User: The target is a bacterial nucleotidyl transferase domain-containing protein.

Target sequence: MTYIILVAGKGTRLQPLTINYPKTLYRLNDHDTVIQRMVKLIKKHDPEAEIVLVTGFLHEKIEKGIEGVTFIYNPFYAVTNSIASLWFARDYLERDHVTIINGDVIMSDKLVKEVLCRKTEGALVLFDSSVKKNGDYNVSTMEDKVVVMSKQLEEYDGEYAGVVKMDRQAAAQFKEAMQEMLEHGLFDQWYEDALVQMIFSNNFILNHIDIKEYEWIEVDSVRDLVVAKKIARD

Starting binder: MKGMTDDQALEYIEYLVQKYVIAKQEAEEDGEDLDEAERLKRRAEEGIKELSERGVSEEIREELEDLREILQ

The predicted pose of the binder on its target:
């Protein structure tokens, strides 16, 4: 299967003491960064994996120690967002099974094996229905369908886990939606915004997999490394 | 950290811990000494001690404990 991992961001916060450092460069142990571990786990559980890393800020450091993957550089990382980064890898949206992964997500070995590397039909997102803290991006569902994803939901069914899985037909529709947004100058949007727009504008069917029984975390601050390192011990 | 609220002080300590993590990791990758990381660690430990002595909220106390664990 094909995996597109987005690692182009600066990790910038709008705080007076912000440090520009890609979250995917943090070490989880003596040897592996966040991104190095994710690549190793995908290769372990899908030996035929086609892995694409979309890089930007500090790309040479991110690429160090990673072999057998395709690197795609977004030179506009400072003035664009994830929709633009994914567009640089757009040819890989023409594969039969495509998984798009946000580069700051850490998953247990079991989650990678049983869910991330599973072949699926249609389009779906991973979400965690047990998340009780304020999430960055939340999901409302109706049965097996995603109704909306947003940071601003008063009521929601879980937190988006930074992964989208698509078959060839879904990925082609998604590529068209992204192209339309980019042609209108929307370079500063997340690629997930294209999925949400497709639900509302095109009656696009987006499903979900609930990962509440698995261990995962998104690294937003250095404090998240406490949990991330515990997950990575497995 | 005089003149900072508890939340401002926590943010500053978190910034020092983040700088420590990055400095340590980069020095180890490049085969360099850990002097910069050690200085940042000591500054962060001093900040944690000072803020802890203020009688902070349970939430801030828990966050300081996480930061201590990272400094180990």
């Amino acid at each position: 299967m094909t995996y597109i991992i987005l690692v182009a961001g600066k990790g910038t916060r709008l705080q007076p003491l912000t440090i520009n450092y890609p979250k995917t460069l943090y070490r989880l142990n003596d040897h592996d960064t966040v991104i190095q571990r994710m690549v190793k786990l995908i290769k372990k559980h899908d030996p035929e994996a086609e892995i694409v890393l979309v890089t930007g800020f500090l790309h040479e450091k991110i690429e160090k120690g990673i072999e057998g993957v395709t690197f795609i550089y977004n030179p506009f990382y400072a003035v664009t967002n994830s929709i633009a980064s994914l567009w640089f890898a757009r040819d890989y949206l023409e594969r039969d099974h495509v998984t798009i992964i946000n580069g700051d997500v850490i998953m247990s070995d079991k989650l990678v094996k049983e869910v991330l590397c599973r072949k699926t039909e249609g389009a779906l997102v991973l979400f965690d229905s047990s998340v009780k803290k304020n999430g960055d991006y939340n999901v409302s569902t109706m049965e097996d369908k995603v109704v909306v994803m947003s940071k601003q939901l008063e009521e929601y069914d879980g937190e988006y886990a930074g992964v989208v899985k698509m078959d060839r037909q879904a990925a082609a529709q998604f590529k068209e939606a992204m192209q339309e947004m980019l042609e209108h100058g929307l370079f500063d949007q997340w690629y997930e915004d294209a999925l949400v727009q497709m639900i509302f504008s095109n009656n696009f069917i987006l499903n979900h997999i609930d990962i509440k029984e698995y261990e995962w975390i998104e690294v937003d601050s250095v404090r998240d490394l406490v949990v991330a390192k515990k997950i990575a011990r497995d | 950290m005089k003149g900072m609220t508890d939340d401002q002080a926590l943010e500053y300590i978190e910034y020092l811990v983040q700088k420590y993590v990055i400095a340590k990791q980069e020095a180890e990758e490049d085969g360099e000494d850990l002097d910069e990381a050690e200085r940042l660690k000591r500054r962060a430990e001093e900040g944690i001690k000072e803020l802890s002595e203020r009688g902070v909220s349970e939430e801030i106390r828990e966050e300081l404990e996480d930061l201590r664990e990272i400094l180990q």

Expert: All structures and binding effects here are computed, not measured.

User: Does the variant with E11K, E69D and I70V improve predicted binding?

Expert: No, a regression is predicted. On binder helix 3, I70 lies against target V222, R223 and V226, and the shorter valine loses V226, as does nearby binder D66. D69 still reaches V226, while position 11 hardly touches the target either way. Thinner hydrophobic cover may be the cost.

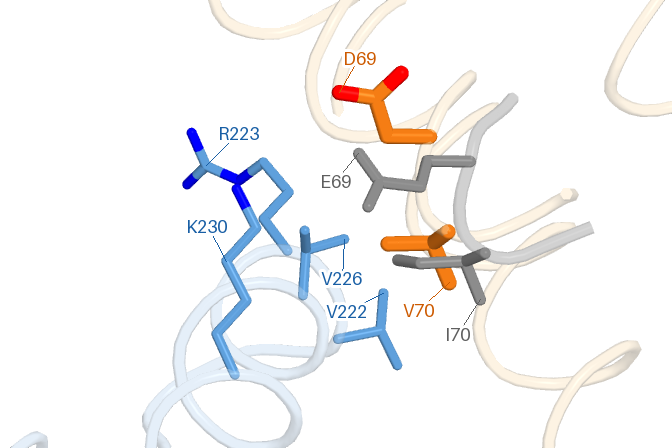
I70V and E69D near target V222, R223, V226 and K230, with old side chains gray, new ones orange and target residues blue. Only one of the repeated predictions is pictured each time, with dashes for its possible hydrogen bonds; the text counts only contacts that most of the models share.

User: Would E14D, V21E and K24F be expected to raise or lower binding?

Expert: They are predicted to lower it sharply, and no reliable bound structure emerges. On binder helix 1, E14 hydrogen-bonds to target S221 and forms a salt bridge with R223, while binder V21 rests on target Y26 and V222. K24 has no lasting contact. Putting charge against that hydrophobic surface is one plausible cause.

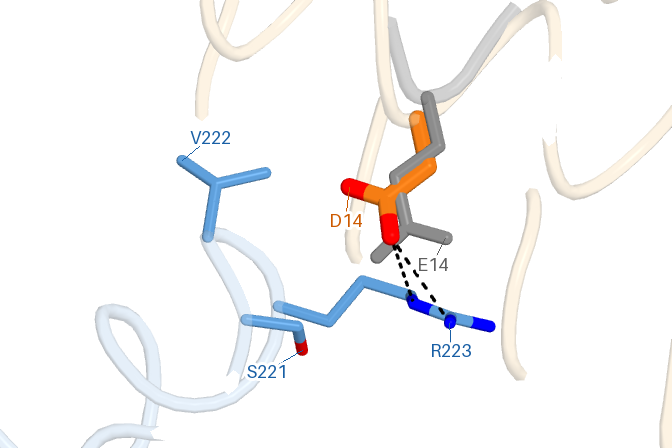
E14D beside target S221, V222 and R223.

User: With Q25G, E26G and I70V, is the binder predicted to be stronger or weaker?

Expert: Weaker, by prediction. Binder Q25 hydrogen-bonds to target Y21 and the backbone of L25 and R27, and binder E26 pairs with target K61. Glycines give up those bonds and tend to destabilize helices. V70 keeps only target V222, so several losses may contribute.

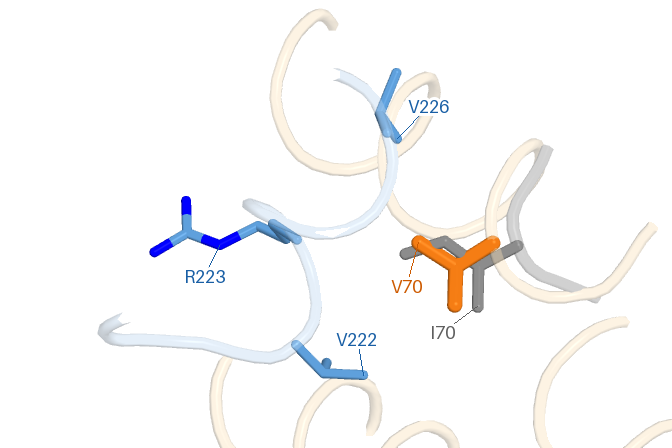
I70V beside target V222, R223 and V226.

User: Does Q18M weaken or strengthen the predicted grip?

Expert: It weakens the modelled grip. Methionine keeps glutamine's packing on target I19 and V222, but trades a hydrogen bond to Y26 for nonpolar contact. Binder E14 also loses its salt bridge to target R223. Here the added packing apparently falls short of compensating.

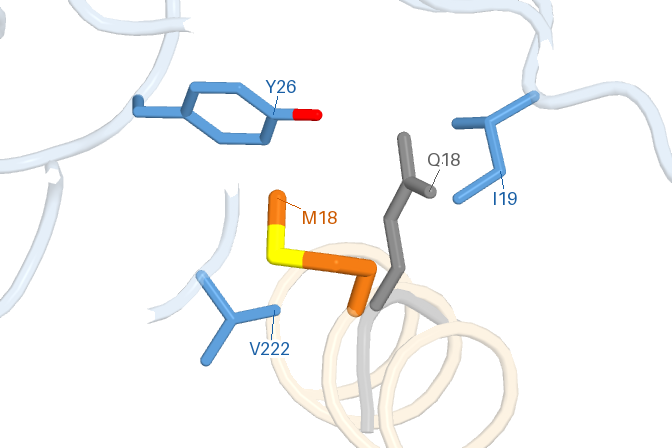
Q18M among target I19, Y26 and V222.

User: Are E14K, V17P and E69M an improvement?

Expert: No, a large regression is predicted, and the binder shifts position. K14 leaves target S221 and R223 for T18, and P17 loses valine's contact with target V222, although M69 adds R223 to its V226 contact. Charge repulsion and a proline disrupting helix 1 are both plausible causes.

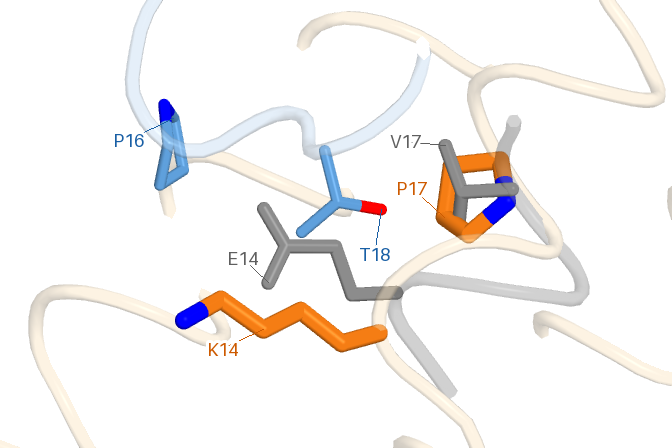
E14K and V17P near target P16 and T18, with the old binder overlaid on the new pose.

User: Is L67F predicted to raise or lower binding?

Expert: Neither; computed binding stays about the same, so the starting design remains the reference. Leucine contacts target R223, whereas phenylalanine settles on V222, a natural hydrophobic partner. Binder E14 also moves from R223 to V222, exchanging its salt bridge for a backbone hydrogen bond. The trades seem to cancel.

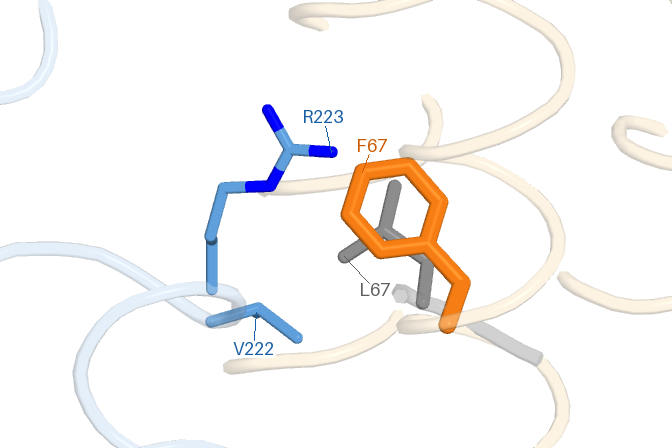
L67F beside target V222 and R223.

User: Are E14Y, E26Y and D66G expected to make a stronger or weaker binder?

Expert: Much weaker in the prediction, with no dependable binding position. The original acids meet target R223, K61 and V226, respectively. Removing negative charge opposite basic residues may hurt, but the individual effects cannot be separated.

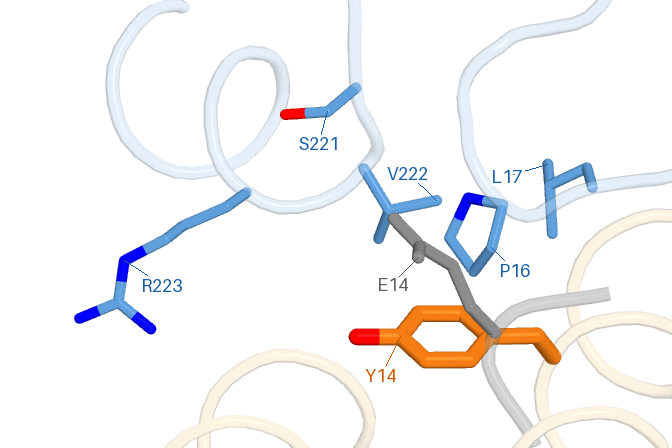
E14Y near target P16, L17, S221, V222 and R223.

User: What does Y15K do to the modelled grip?

Expert: It strengthens the predicted grip, and this variant becomes the reference. Tyrosine lies on target L17 and I19, which lysine only brushes, and binder Y12 loses L17 too. These contacts do not explain the gain.

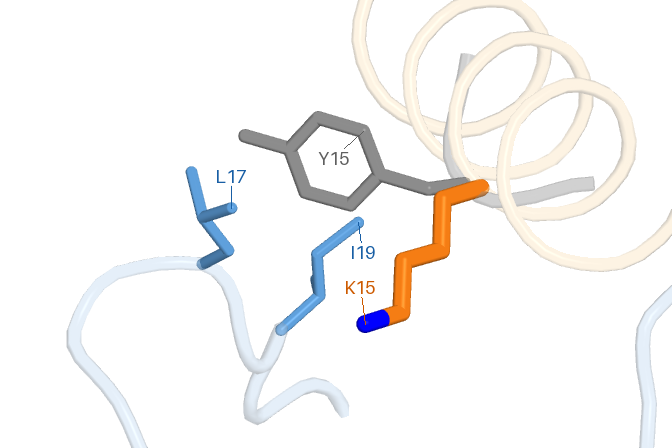
Y15K beside target L17 and I19.

User: Do K15Y, Q18M and L67F together improve on that?

Expert: Yes, an improvement is predicted, and all are carried forward. Y15 regains target L17 and I19, M18 packs against I19, Y26 and V222, and F67 moves from R223 to V222. Binder E14 leaves target S221 and R223 for V222's backbone.

With tyrosine restored, this is the starting design plus Q18M and L67F. Neither helps alone, so they appear to cooperate, perhaps by enclosing target V222 from both helices.

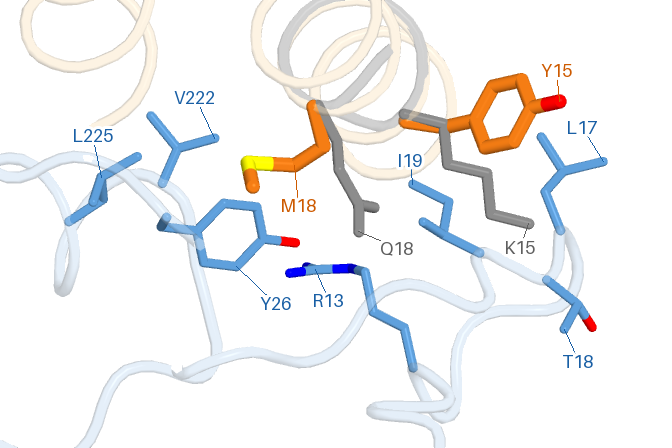
Q18M and K15Y near target R13, L17, T18, I19, Y26, V222 and L225.

User: Would E14D, V17I and Q25D be expected to raise or lower binding?

Expert: Lower it, according to the prediction. D14 keeps the backbone bond to target V222, and I17 still touches that valine. The clearest change is at binder position 25, where the shorter aspartate contacts target R27 but loses glutamine's hydrogen bonds, which may account for the decline.

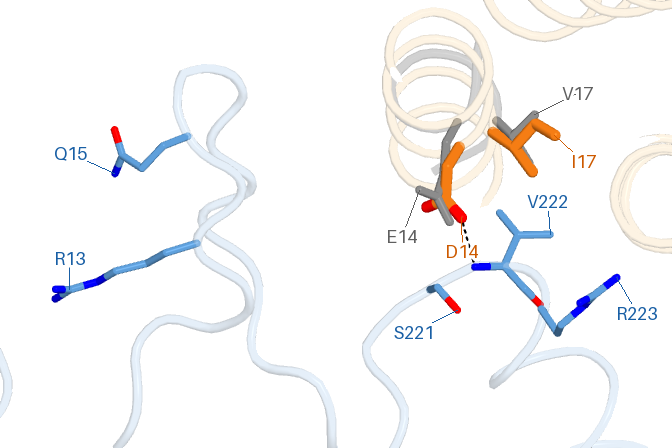
E14D and V17I near target R13, Q15, S221, V222 and R223.

User: Is the binder predicted to be stronger or weaker with Q25Y, E59I and E62D?

Expert: Far weaker, as modelled. Y25 retains packing on target Y26 and R27 and the bond to R27's backbone, but loses glutamine's bonds to Y21 and L25. Binder E59 and E62 only graze target R223 in the reference, so suspicion falls on a ring replacing the slender amide.

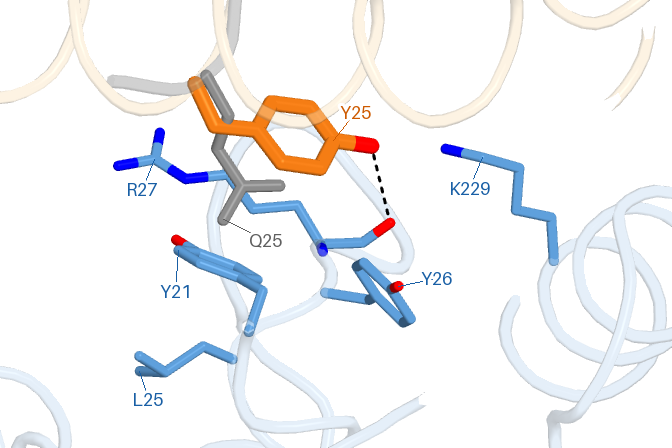
Q25Y near target Y21, L25, Y26, R27 and K229.

User: Do E14Q, Q25H and E62A weaken or strengthen the predicted grip?

Expert: They greatly weaken the computed grip. Q14 preserves the bond to target V222, and A62's backbone bonds to target R223, though both mutations remove negative charge near that arginine. H25 reaches only target R27, again suggesting that glutamine's wider network matters.

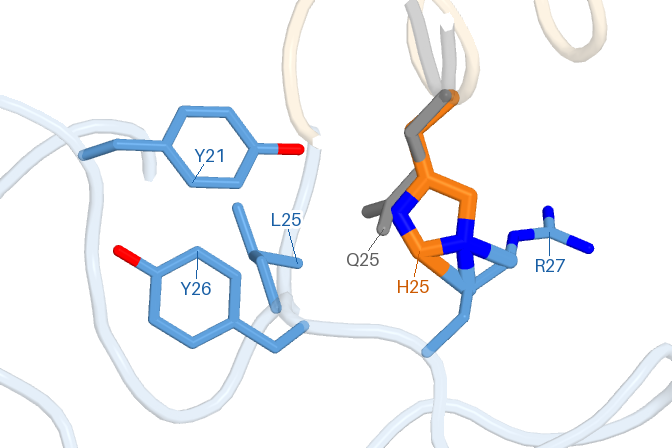
Q25H near target Y21, L25, Y26 and R27.

User: Does the variant with E11T, E14L and I22M improve computed binding?

Expert: No, the prediction is far worse and gives no trustworthy complex. Binder E11 is peripheral, but leucine cannot supply E14's side-chain hydrogen bonding to target V222. Methionine might also fit target Y21 and Y26 less well than the branched I22. The cause remains uncertain.

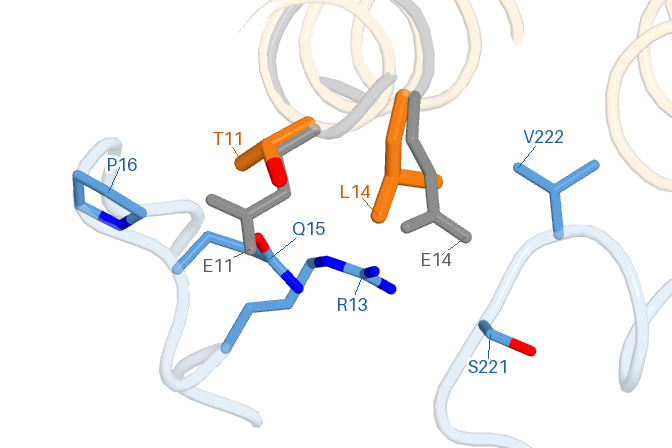
E14L and E11T overlaid on the reference pose, near target R13, Q15, P16, S221 and V222.

User: Are M18E, Q25D and D66K predicted to raise or lower binding?

Expert: They are expected to lower it considerably. E18 gains bonds to target K23 and Y26, but puts charge against I19 and V222, where methionine sits. D25 again loses glutamine's hydrogen bonds, and K66 gives up aspartate's salt bridge to target R223. Together these apparently outweigh the new polar contacts.

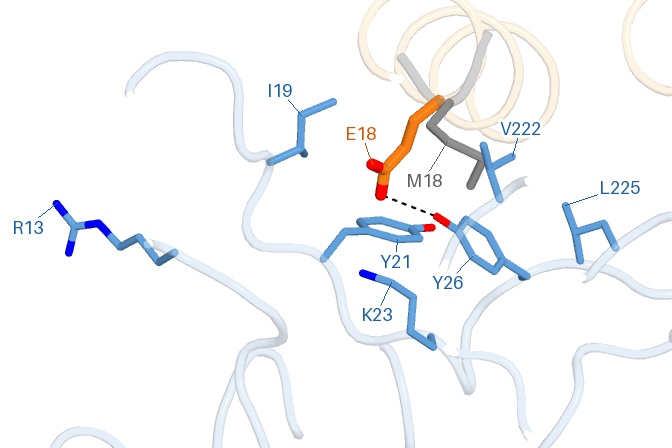
M18E near target R13, I19, Y21, K23, Y26, V222 and L225.

User: Are Q8E, L10A and R43E expected to give a stronger or weaker binder?

Expert: Stronger, by prediction, and this variant becomes the reference. These positions on helices 1 and 2 have no lasting target contact before or after. Elsewhere, binder E26 gains packing on target K61, and binder E69 on target V226. Extra negative charge might suit the basic target surface, but the contacts give no direct explanation.

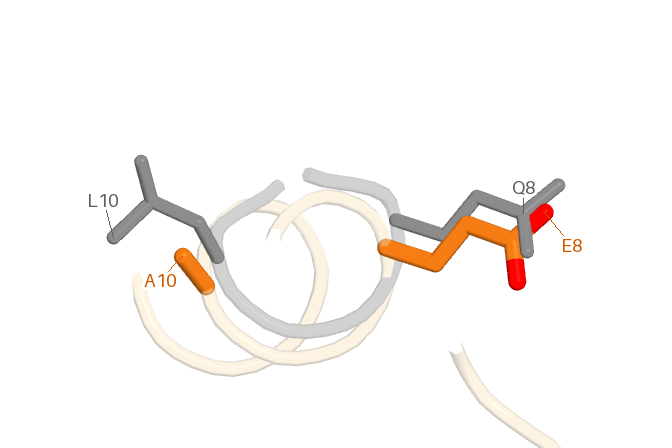
Q8E and L10A, with no target residue close enough to draw.

User: Which design is best overall?

Expert: This latest reference, carrying Q8E, L10A, Q18M, R43E and L67F. It has a confidently modelled interface and is predicted to bind far better than the start.

Final sequence: MKGMTDDEAAEYIEYLVMKYVIAKQEAEEDGEDLDEAERLKREAEEGIKELSERGVSEEIREELEDFREILQ

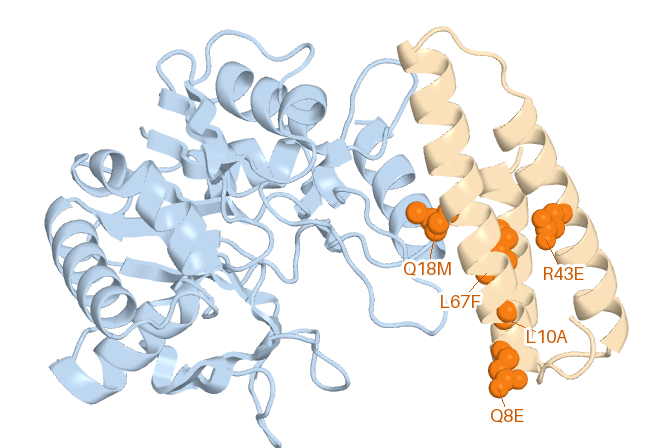
The final complex, with the target pale blue, the binder pale orange and side chains differing from the start as orange spheres.

User: What does this target want from a binder?

Expert: The predictions favor hydrophobic side chains around target V222, supplied by binder V17, M18, F67 and I70, with M18 and F67 introduced together. Binder V21 and I22 extend that surface over target Y26. Position 15 accepts tyrosine or lysine.

They also favor glutamine at binder position 25 for its bonds to target Y21, L25 and R27, and glutamate at 14 for V222's backbone. Around the edge, binder acids meet basic target residues: E26 with K61, E28 and E29 with R27, and E62 and D66 with R223.

Variants that replace binder E14 or Q25, shorten I70, charge positions 18 or 21, or put glycine or proline into the contacting helices all fare worse in the predictions. Those mutations always come with others, so the case against each is suggestive rather than settled.